# Reshaping a nanobody against a PCP reductase family protein

A phenylalanine on one of the target's helices offers its ring to both CDR1 and CDR3 of a nanobody, in a site that mixes methionines and prolines with charged side chains. The target is a PCP reductase family protein from an Omnitrophica bacterium.

Target sequence: MTDSPKVNADFPWDSDAAAKFQEMLRRMPVFARPMAERPVARKAEQLAVAGGQSAVSVRYLIDAFFEVTPFGFHGPMMTDMEAVGLDYRSFGHPRDYTRG

Starting nanobody: QVQLVESGGGLVQAGGSLRLSCAASERISSFPAMGWFRQAPGKEREFVAAILSSGGSTDYADSVKGRFTISRDNNKNTISLQMNSLKPEDTAVYYCAAASPRDGGTFADIIVHWGQGTQVTVSS

The two are predicted to dock like this:
């Protein structure tokens, strides 16, 4: 059971978004998960609220990952997003490498 | 080899304060994430606080929020943990951690580098 941010206790998540968030976390080393879990969840909930939504959808999960994840981890993040079916390109996040 | 060396641990009475420091052998700006974990006897190592390289975002375990503050000093090449209002349940070995990507990897390939730890003992 992952901890949610305290911005809004029990703020709802679409079941698909919640499941894919957990898949992303499971792909991390156990000790690295806490460094990502709460900041990403908090940001996703903030973005959903700012967007006038009553729940976190996959779009807001993806946006939160891109916003929170330090740039040095974006490559690994995007590779794992592809593996779990988070289609970040469809939500405006090109895989833009300066050399590729 | 990345080396992390903690200092500042010790014995303190409940209600007291301690400041831990972690010195790194490489530039701390090169680590996308750094933080503190702790392990009490007979318990699993648990997350305490993290600081991200971008924007200085921080996060804290619920049990320490409002009492502990993580900070970064790029000039001294250290991160620190200010621990206020200490309680006996804060007694643990505190470990500095730094996370870095592996070239061409996935999240499973993130490397977590650990310090040797510093003992914090809070007497009642």
């Amino acid at each position: 059971m992952t901890d949610s941010p305290k911005v809004n206790a029990d703020f709802p998540w679409d079941s698909d978004a919640a499941a894919k968030f957990q898949e992303m976390l499971r792909r991390m080393p156990v000790f690295a998960r806490p460094m990502a879990e709460r900041p990403v969840a908090r940001k996703a909930e903030q973005l959903a609220v700012a967007g006038g939504q009553s729940a976190v959808s996959v779009r807001y999960l993806i946006d939160a990952f891109f916003e929170v994840t330090p740039f040095g981890f974006h490559g690994p993040m995007m590779t794992d997003m592809e593996a779990v079916g988070l289609d970040y390109r469809s939500f405006g996040h090109p895989r833009d490498y300066t050399r590729g | 080899q990345v080396q992390l060396v903690e200092s500042g641990g010790g014995l303190v009475q409940a209600g007291g304060s301690l400041r831990l420091s972690c010195a790194a052998s490489e530039r701390i700006s090169s680590f996308p994430a750094m933080g503190w974990f702790r392990q009490a006897p007979g318990k699993e190592r648990e997350f305490v606080a993290a600081i991200l390289s971008s924007g200085g975002s921080t996060d804290y375990a619920d049990s320490v929020k409002g009492r502990f503050t993580i900070s970064r000093d790029n000039n001294k090449n250290t991160i620190s943990l200010q621990m206020n209002s200490l309680k006996p349940e804060d007694t643990a070995v505190y470990y500095c951690a730094a996370a870095s990507p592996r070239d061409g990897g996935t999240f499973a390939d993130i490397i977590v580098h650990w310090g040797q730890g510093t003992q914090v003992t809070v007497s009642s």

All structures and binding changes here are computed by a model, not measured. Residues are numbered sequentially along each chain, not by an antibody scheme. Each mutant is made from, and compared with, the current lead, meaning the best design so far.

## A108->F

In CDR3, A108 shares a backbone-to-backbone hydrogen bond with target R27. What does phenylalanine do here?

The mutant comes out far behind in the prediction and has no reliable docking arrangement. The close approach of the backbones probably leaves no room for a ring.

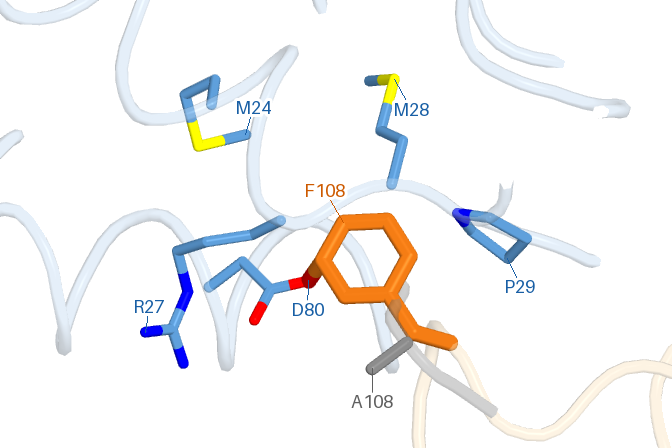
A108->F, with the old side chain gray, the new one orange, and target M24, R27, M28, P29 and D80 blue. Throughout, dashed lines are the polar contacts of just the one model drawn; the text follows the consensus of the predictions, so the two can differ.

## S57->I

S57 in CDR2 has no consistent contact with the target. How does isoleucine compare?

It is expected to enhance affinity, and this mutant becomes the current lead. I57 rests against target P39, plausibly burying nonpolar surface. Elsewhere, binder F37 reaches target P34 and the backbone of binder Y60 hydrogen-bonds to target R38, while binder L52 slips off target P70.

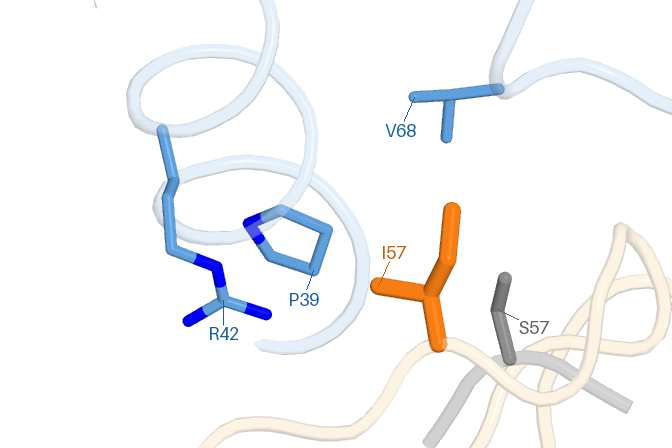
S57->I beside target P39, R42 and V68.

## D59->W

D59 in CDR2 lies against target R38 and P39 and forms a salt bridge with R42. What follows from a switch to tryptophan?

The modelled interaction gets weaker. W59 touches the same target residues, but its neutral ring apparently cannot make up for the lost charge pair.

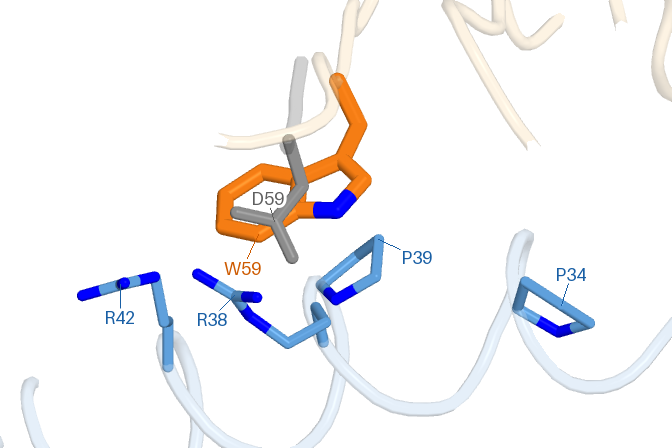
D59->W with target P34, R38, P39 and R42.

## I57->M

What if binder I57, resting on target P39, becomes methionine?

This replacement is expected to reduce affinity, so isoleucine stays. M57 meets target V68 instead of P39. Its flexible chain may cost more to hold in place than a branched one.

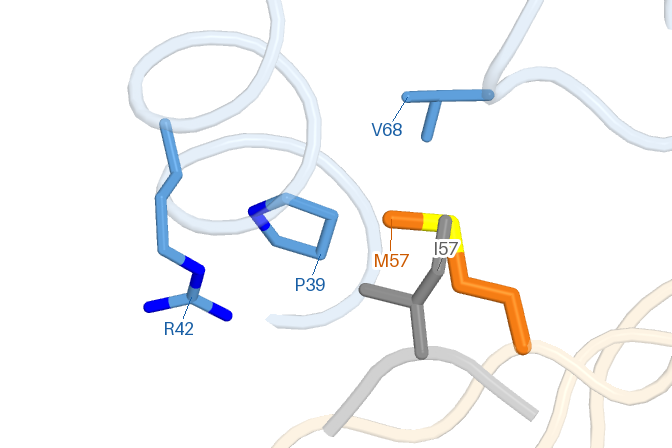
I57->M near target P39, R42 and V68.

## I110->R

In the current lead, I110 of CDR3 leans on target P29. How does arginine fare?

It falls far behind in the prediction, and the model cannot settle on a complex. A long, charged side chain probably suits this nonpolar contact poorly.

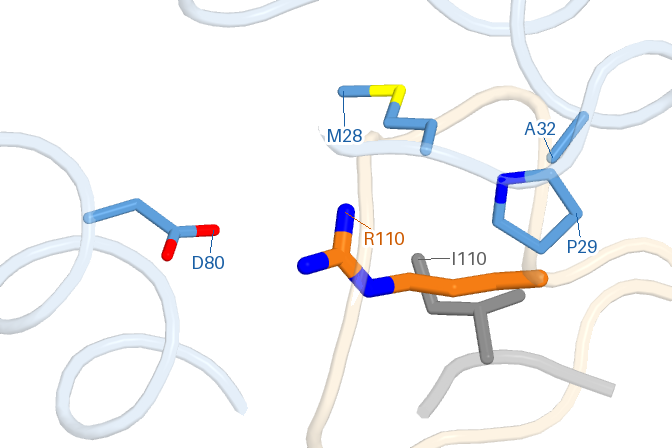
I110->R overlaid on the earlier design's pose, with target M28, P29, A32 and D80.

## T106->P

T106 in CDR3 sits against target T79 and D80. What is the effect of proline?

The mutant comes out behind in the prediction. P106 only grazes target P76, T79 and D80. Binder F107 gains target F73, but binder R45 loses target F31. Proline lacks threonine's hydroxyl and restricts the backbone, which may shift the loop.

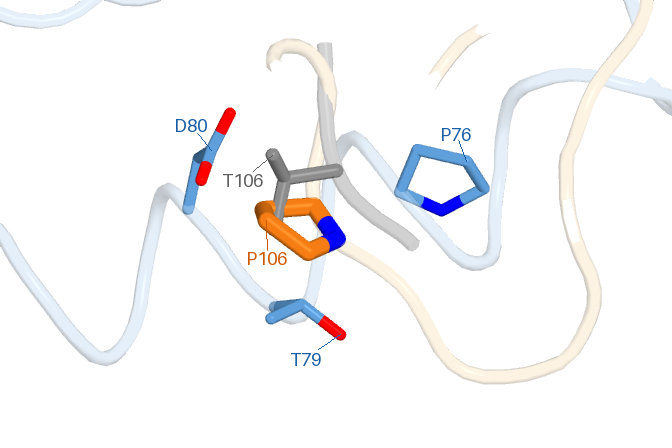
T106->P next to target P76, T79 and D80.

## A108->V

What happens when valine replaces binder A108, whose backbone bonds to that of target R27?

The modelled interaction gets much weaker, with no dependable binding geometry. Together with the phenylalanine result, this suggests that even modest extra bulk crowds the hydrogen bond.

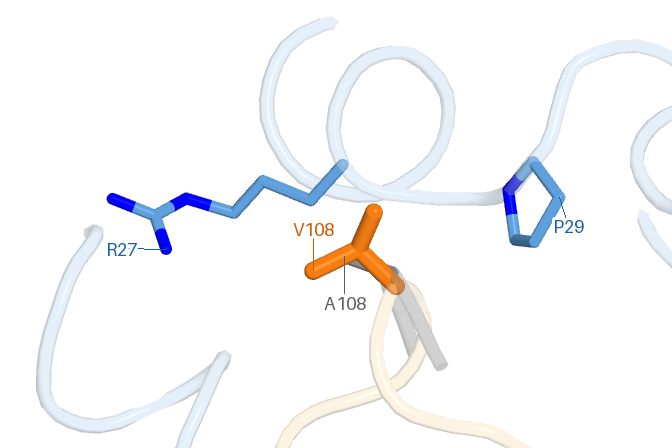
A108->V with target R27 and P29.

## S53->G

S53 in CDR2 only brushes target P70. What comes of removing its side chain?

Glycine comes out ahead in the prediction and joins I57 in the current lead. G53 is just as marginal a neighbour of P70, so the contacts do not explain the gain. Extra backbone freedom is one possibility.

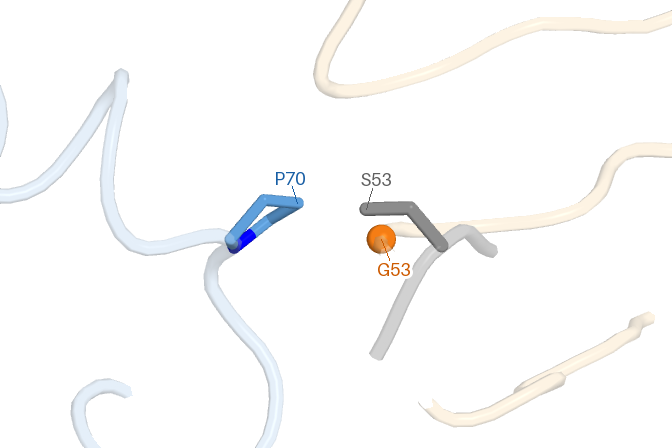
S53->G beside target P70.

## A99->L

A99 in CDR3 makes only glancing contact with target F73. What does leucine change?

The modelled interaction gets stronger, and the replacement is carried forward. L99 nestles against target A32, M35 and F73, although binder L52 gives up a contact with target P39. The larger side chain likely fills a hydrophobic space that alanine leaves open.

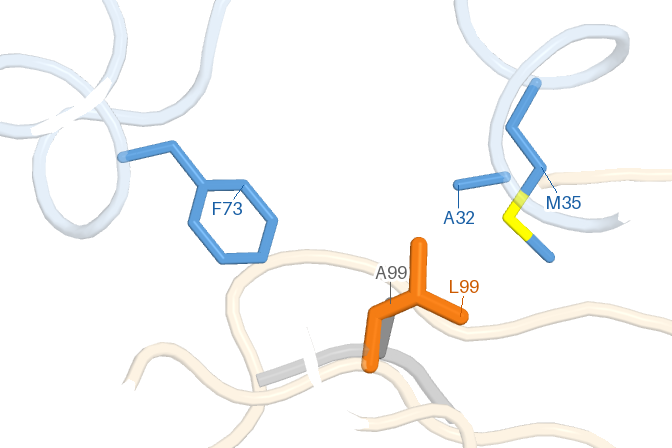
A99->L among target A32, M35 and F73.

## G105->D

G105 in CDR3 skims target P76 and T79. Does aspartate make a difference?

Predicted affinity is about the same, and glycine stays. D105 makes a backbone hydrogen bond with target T79, and binder L52 regains target P39. Binder T106, however, loses target T79 and D80, so the changes may cancel.

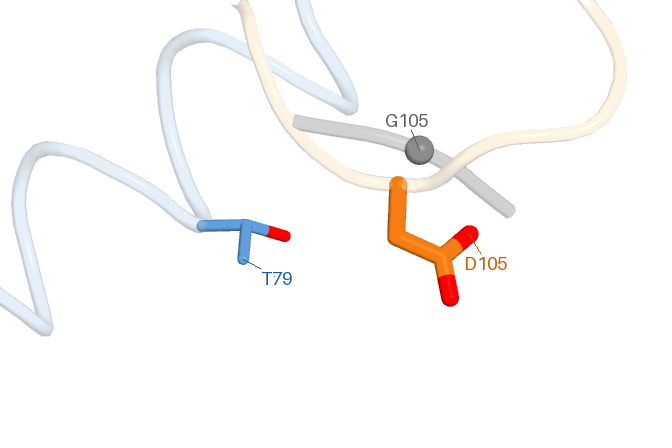
G105->D next to target T79.

## T106->W

How does tryptophan do in place of binder T106, which contacts target T79 and D80?

It is expected to reduce affinity sharply. The model finds no convincing placement for the nanobody, perhaps because the large ring cannot fit where the loop meets the helix.

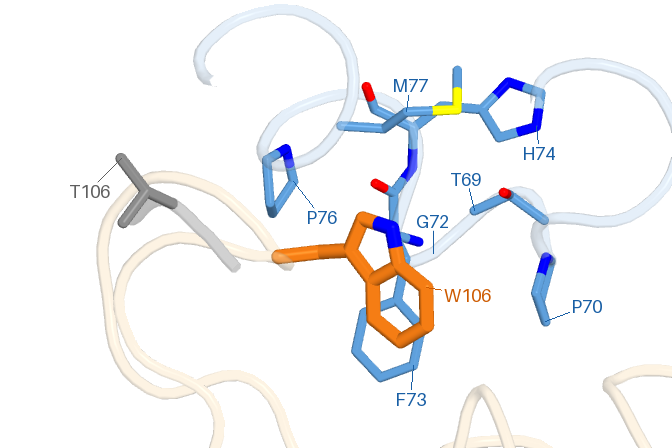
T106->W overlaid on the earlier design's pose, with target residues including P70, F73, P76 and M77.

## L52->F

L52 in CDR2 lightly touches target M35, V68 and P70. What does phenylalanine bring?

The prediction puts this mutant far behind. F52 does press against target M35 and P70, but binder F37, I57 and L99 lose target P34, V68 and A32, respectively. The ring seems to gain its contacts by displacing others.

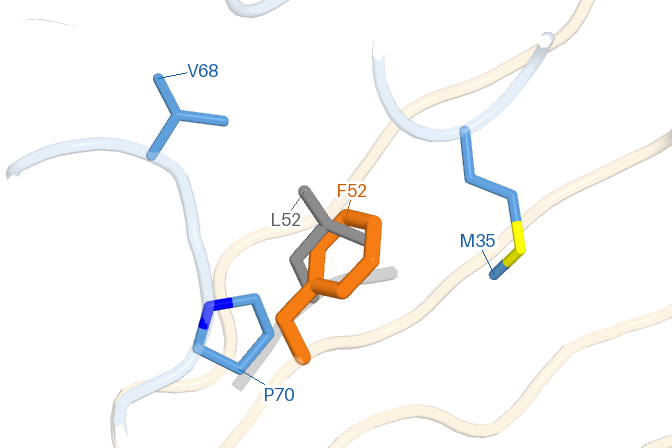
L52->F with target M35, V68 and P70.

## P32->S

P32 in CDR1 fits against target P70, G72 and F73. What happens with serine?

The two designs are roughly level in the prediction, so proline remains. S32 keeps only target P70, but binder A33 picks up F73 and binder P101 picks up G72, which may compensate. Binder L52 also reaches target P39, and binder K65 moves away from the like charge of target R42.

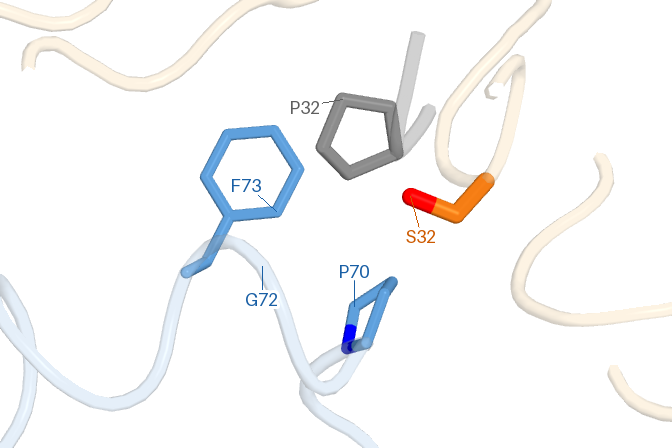
P32->S beside target P70, G72 and F73.

## D59->K

Binder D59 touches target P39 and pairs with target R42. What does reversing its charge do?

The modelled interaction gets far weaker. K59 still meets P39, but the salt bridge is gone. Binder P32 also loses target P70, and binder F37 loses target P34 and M35. Repulsion from the target's arginines could explain why lysine costs more than tryptophan.

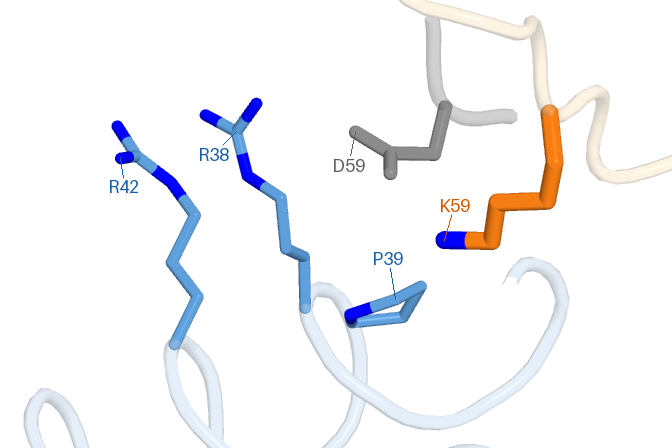
D59->K near target R38, P39 and R42.

## P32->V

How does valine compare with binder P32 against target P70, G72 and F73?

A large drop in affinity is expected. V32 holds P70 and F73 but not G72, while binder L99 loses target F73 and binder F107 loses target P76. Its branched shape may disturb the seating of CDR3 in a way that serine does not.

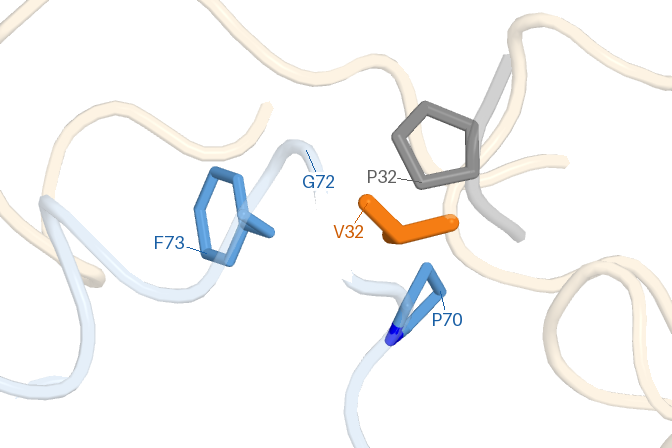
P32->V with target P70, G72 and F73.

## T106->L

What about leucine for binder T106, the neighbour of target T79 and D80?

This mutant lands far behind in the prediction, without a trustworthy bound structure. Given the proline and tryptophan results, the position appears to need threonine's compact shape, its hydroxyl, or both.

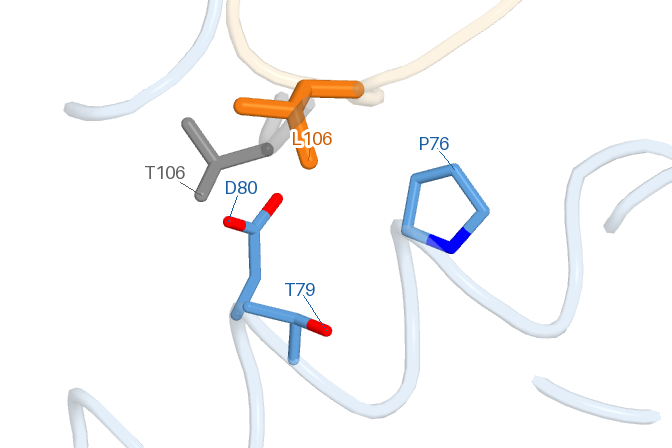
T106->L beside target P76, T79 and D80.

## P32->R

What if arginine takes the place of binder P32 on target P70, G72 and F73?

The modelled interaction weakens greatly, and the nanobody's position becomes uncertain. Arginine is probably too large for this snug, uncharged patch.

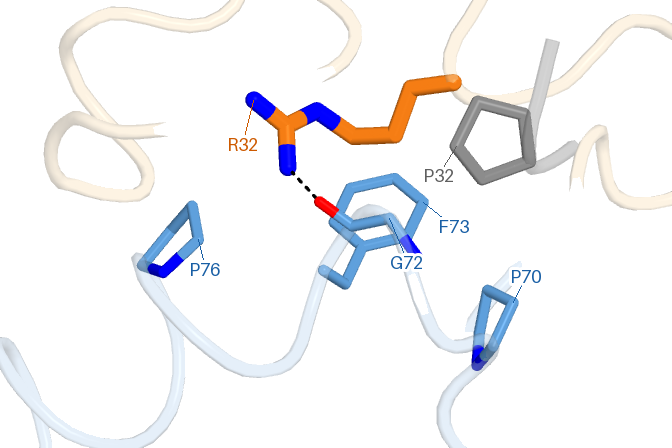
P32->R with target P70, G72, F73 and P76.

## M34->V

M34 in CDR1 scarcely reaches target M35. Does valine alter the picture?

Expected affinity is essentially unchanged, and the current lead stands. V34 is equally peripheral, which probably explains the result, although binder L52 gains contact with target P39.

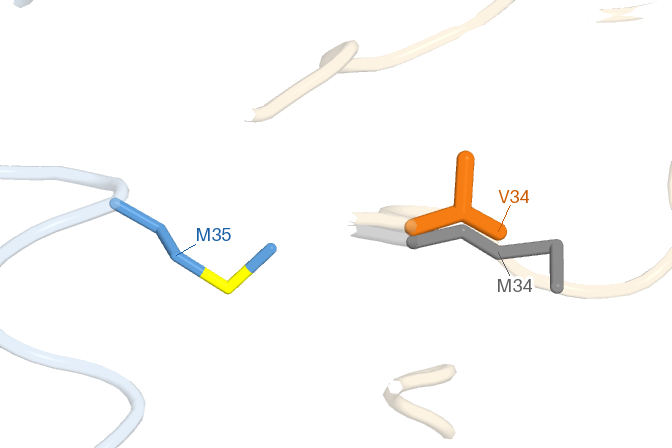
M34->V near target M35.

## The final design

The best design carries S53->G, S57->I and A99->L. It comes out far ahead of the start in the prediction, with a confidently modelled interface.

Final sequence: QVQLVESGGGLVQAGGSLRLSCAASERISSFPAMGWFRQAPGKEREFVAAILGSGGITDYADSVKGRFTISRDNNKNTISLQMNSLKPEDTAVYYCAALSPRDGGTFADIIVHWGQGTQVTVSS

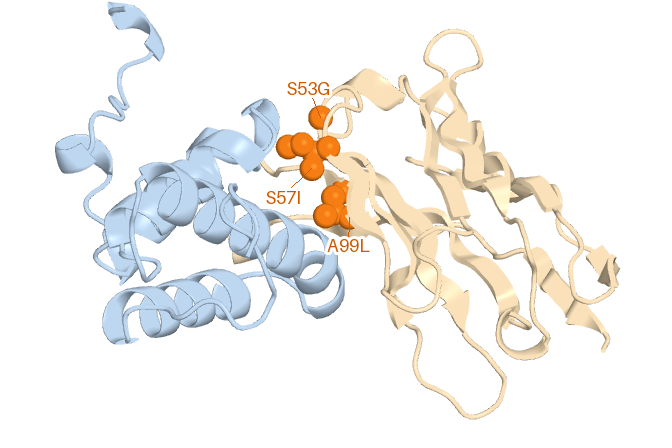
The final complex, with the target pale blue, the binder pale orange and the side chains that differ from the start as orange spheres.

## What does this target want from a binder?

The predictions favor well-fitted hydrophobic side chains on the target's nonpolar surface. In the final design, binder L99 spans target A32, M35 and F73, binder I57 has settled against target V68, and binder I110 covers target P29 and F73. Framework residues F37, R45 and W114 surround target F31, and binder F107 lies among target M24, M28, P76 and M77, though no replacement tests these binder positions.

Near the target's arginines, the predictions favor negative charge. Binder D59 pairs with target R42, and the untested binder D62 pairs with target R38.

In the binder's loops, they favor compact residues: alanine at 108, threonine at 106, proline or serine at 32, and glycine at 53. They weigh against added bulk at 32, 106 and 108, proline at 106, phenylalanine at 52, methionine at 57, and positive charge at 59 or 110.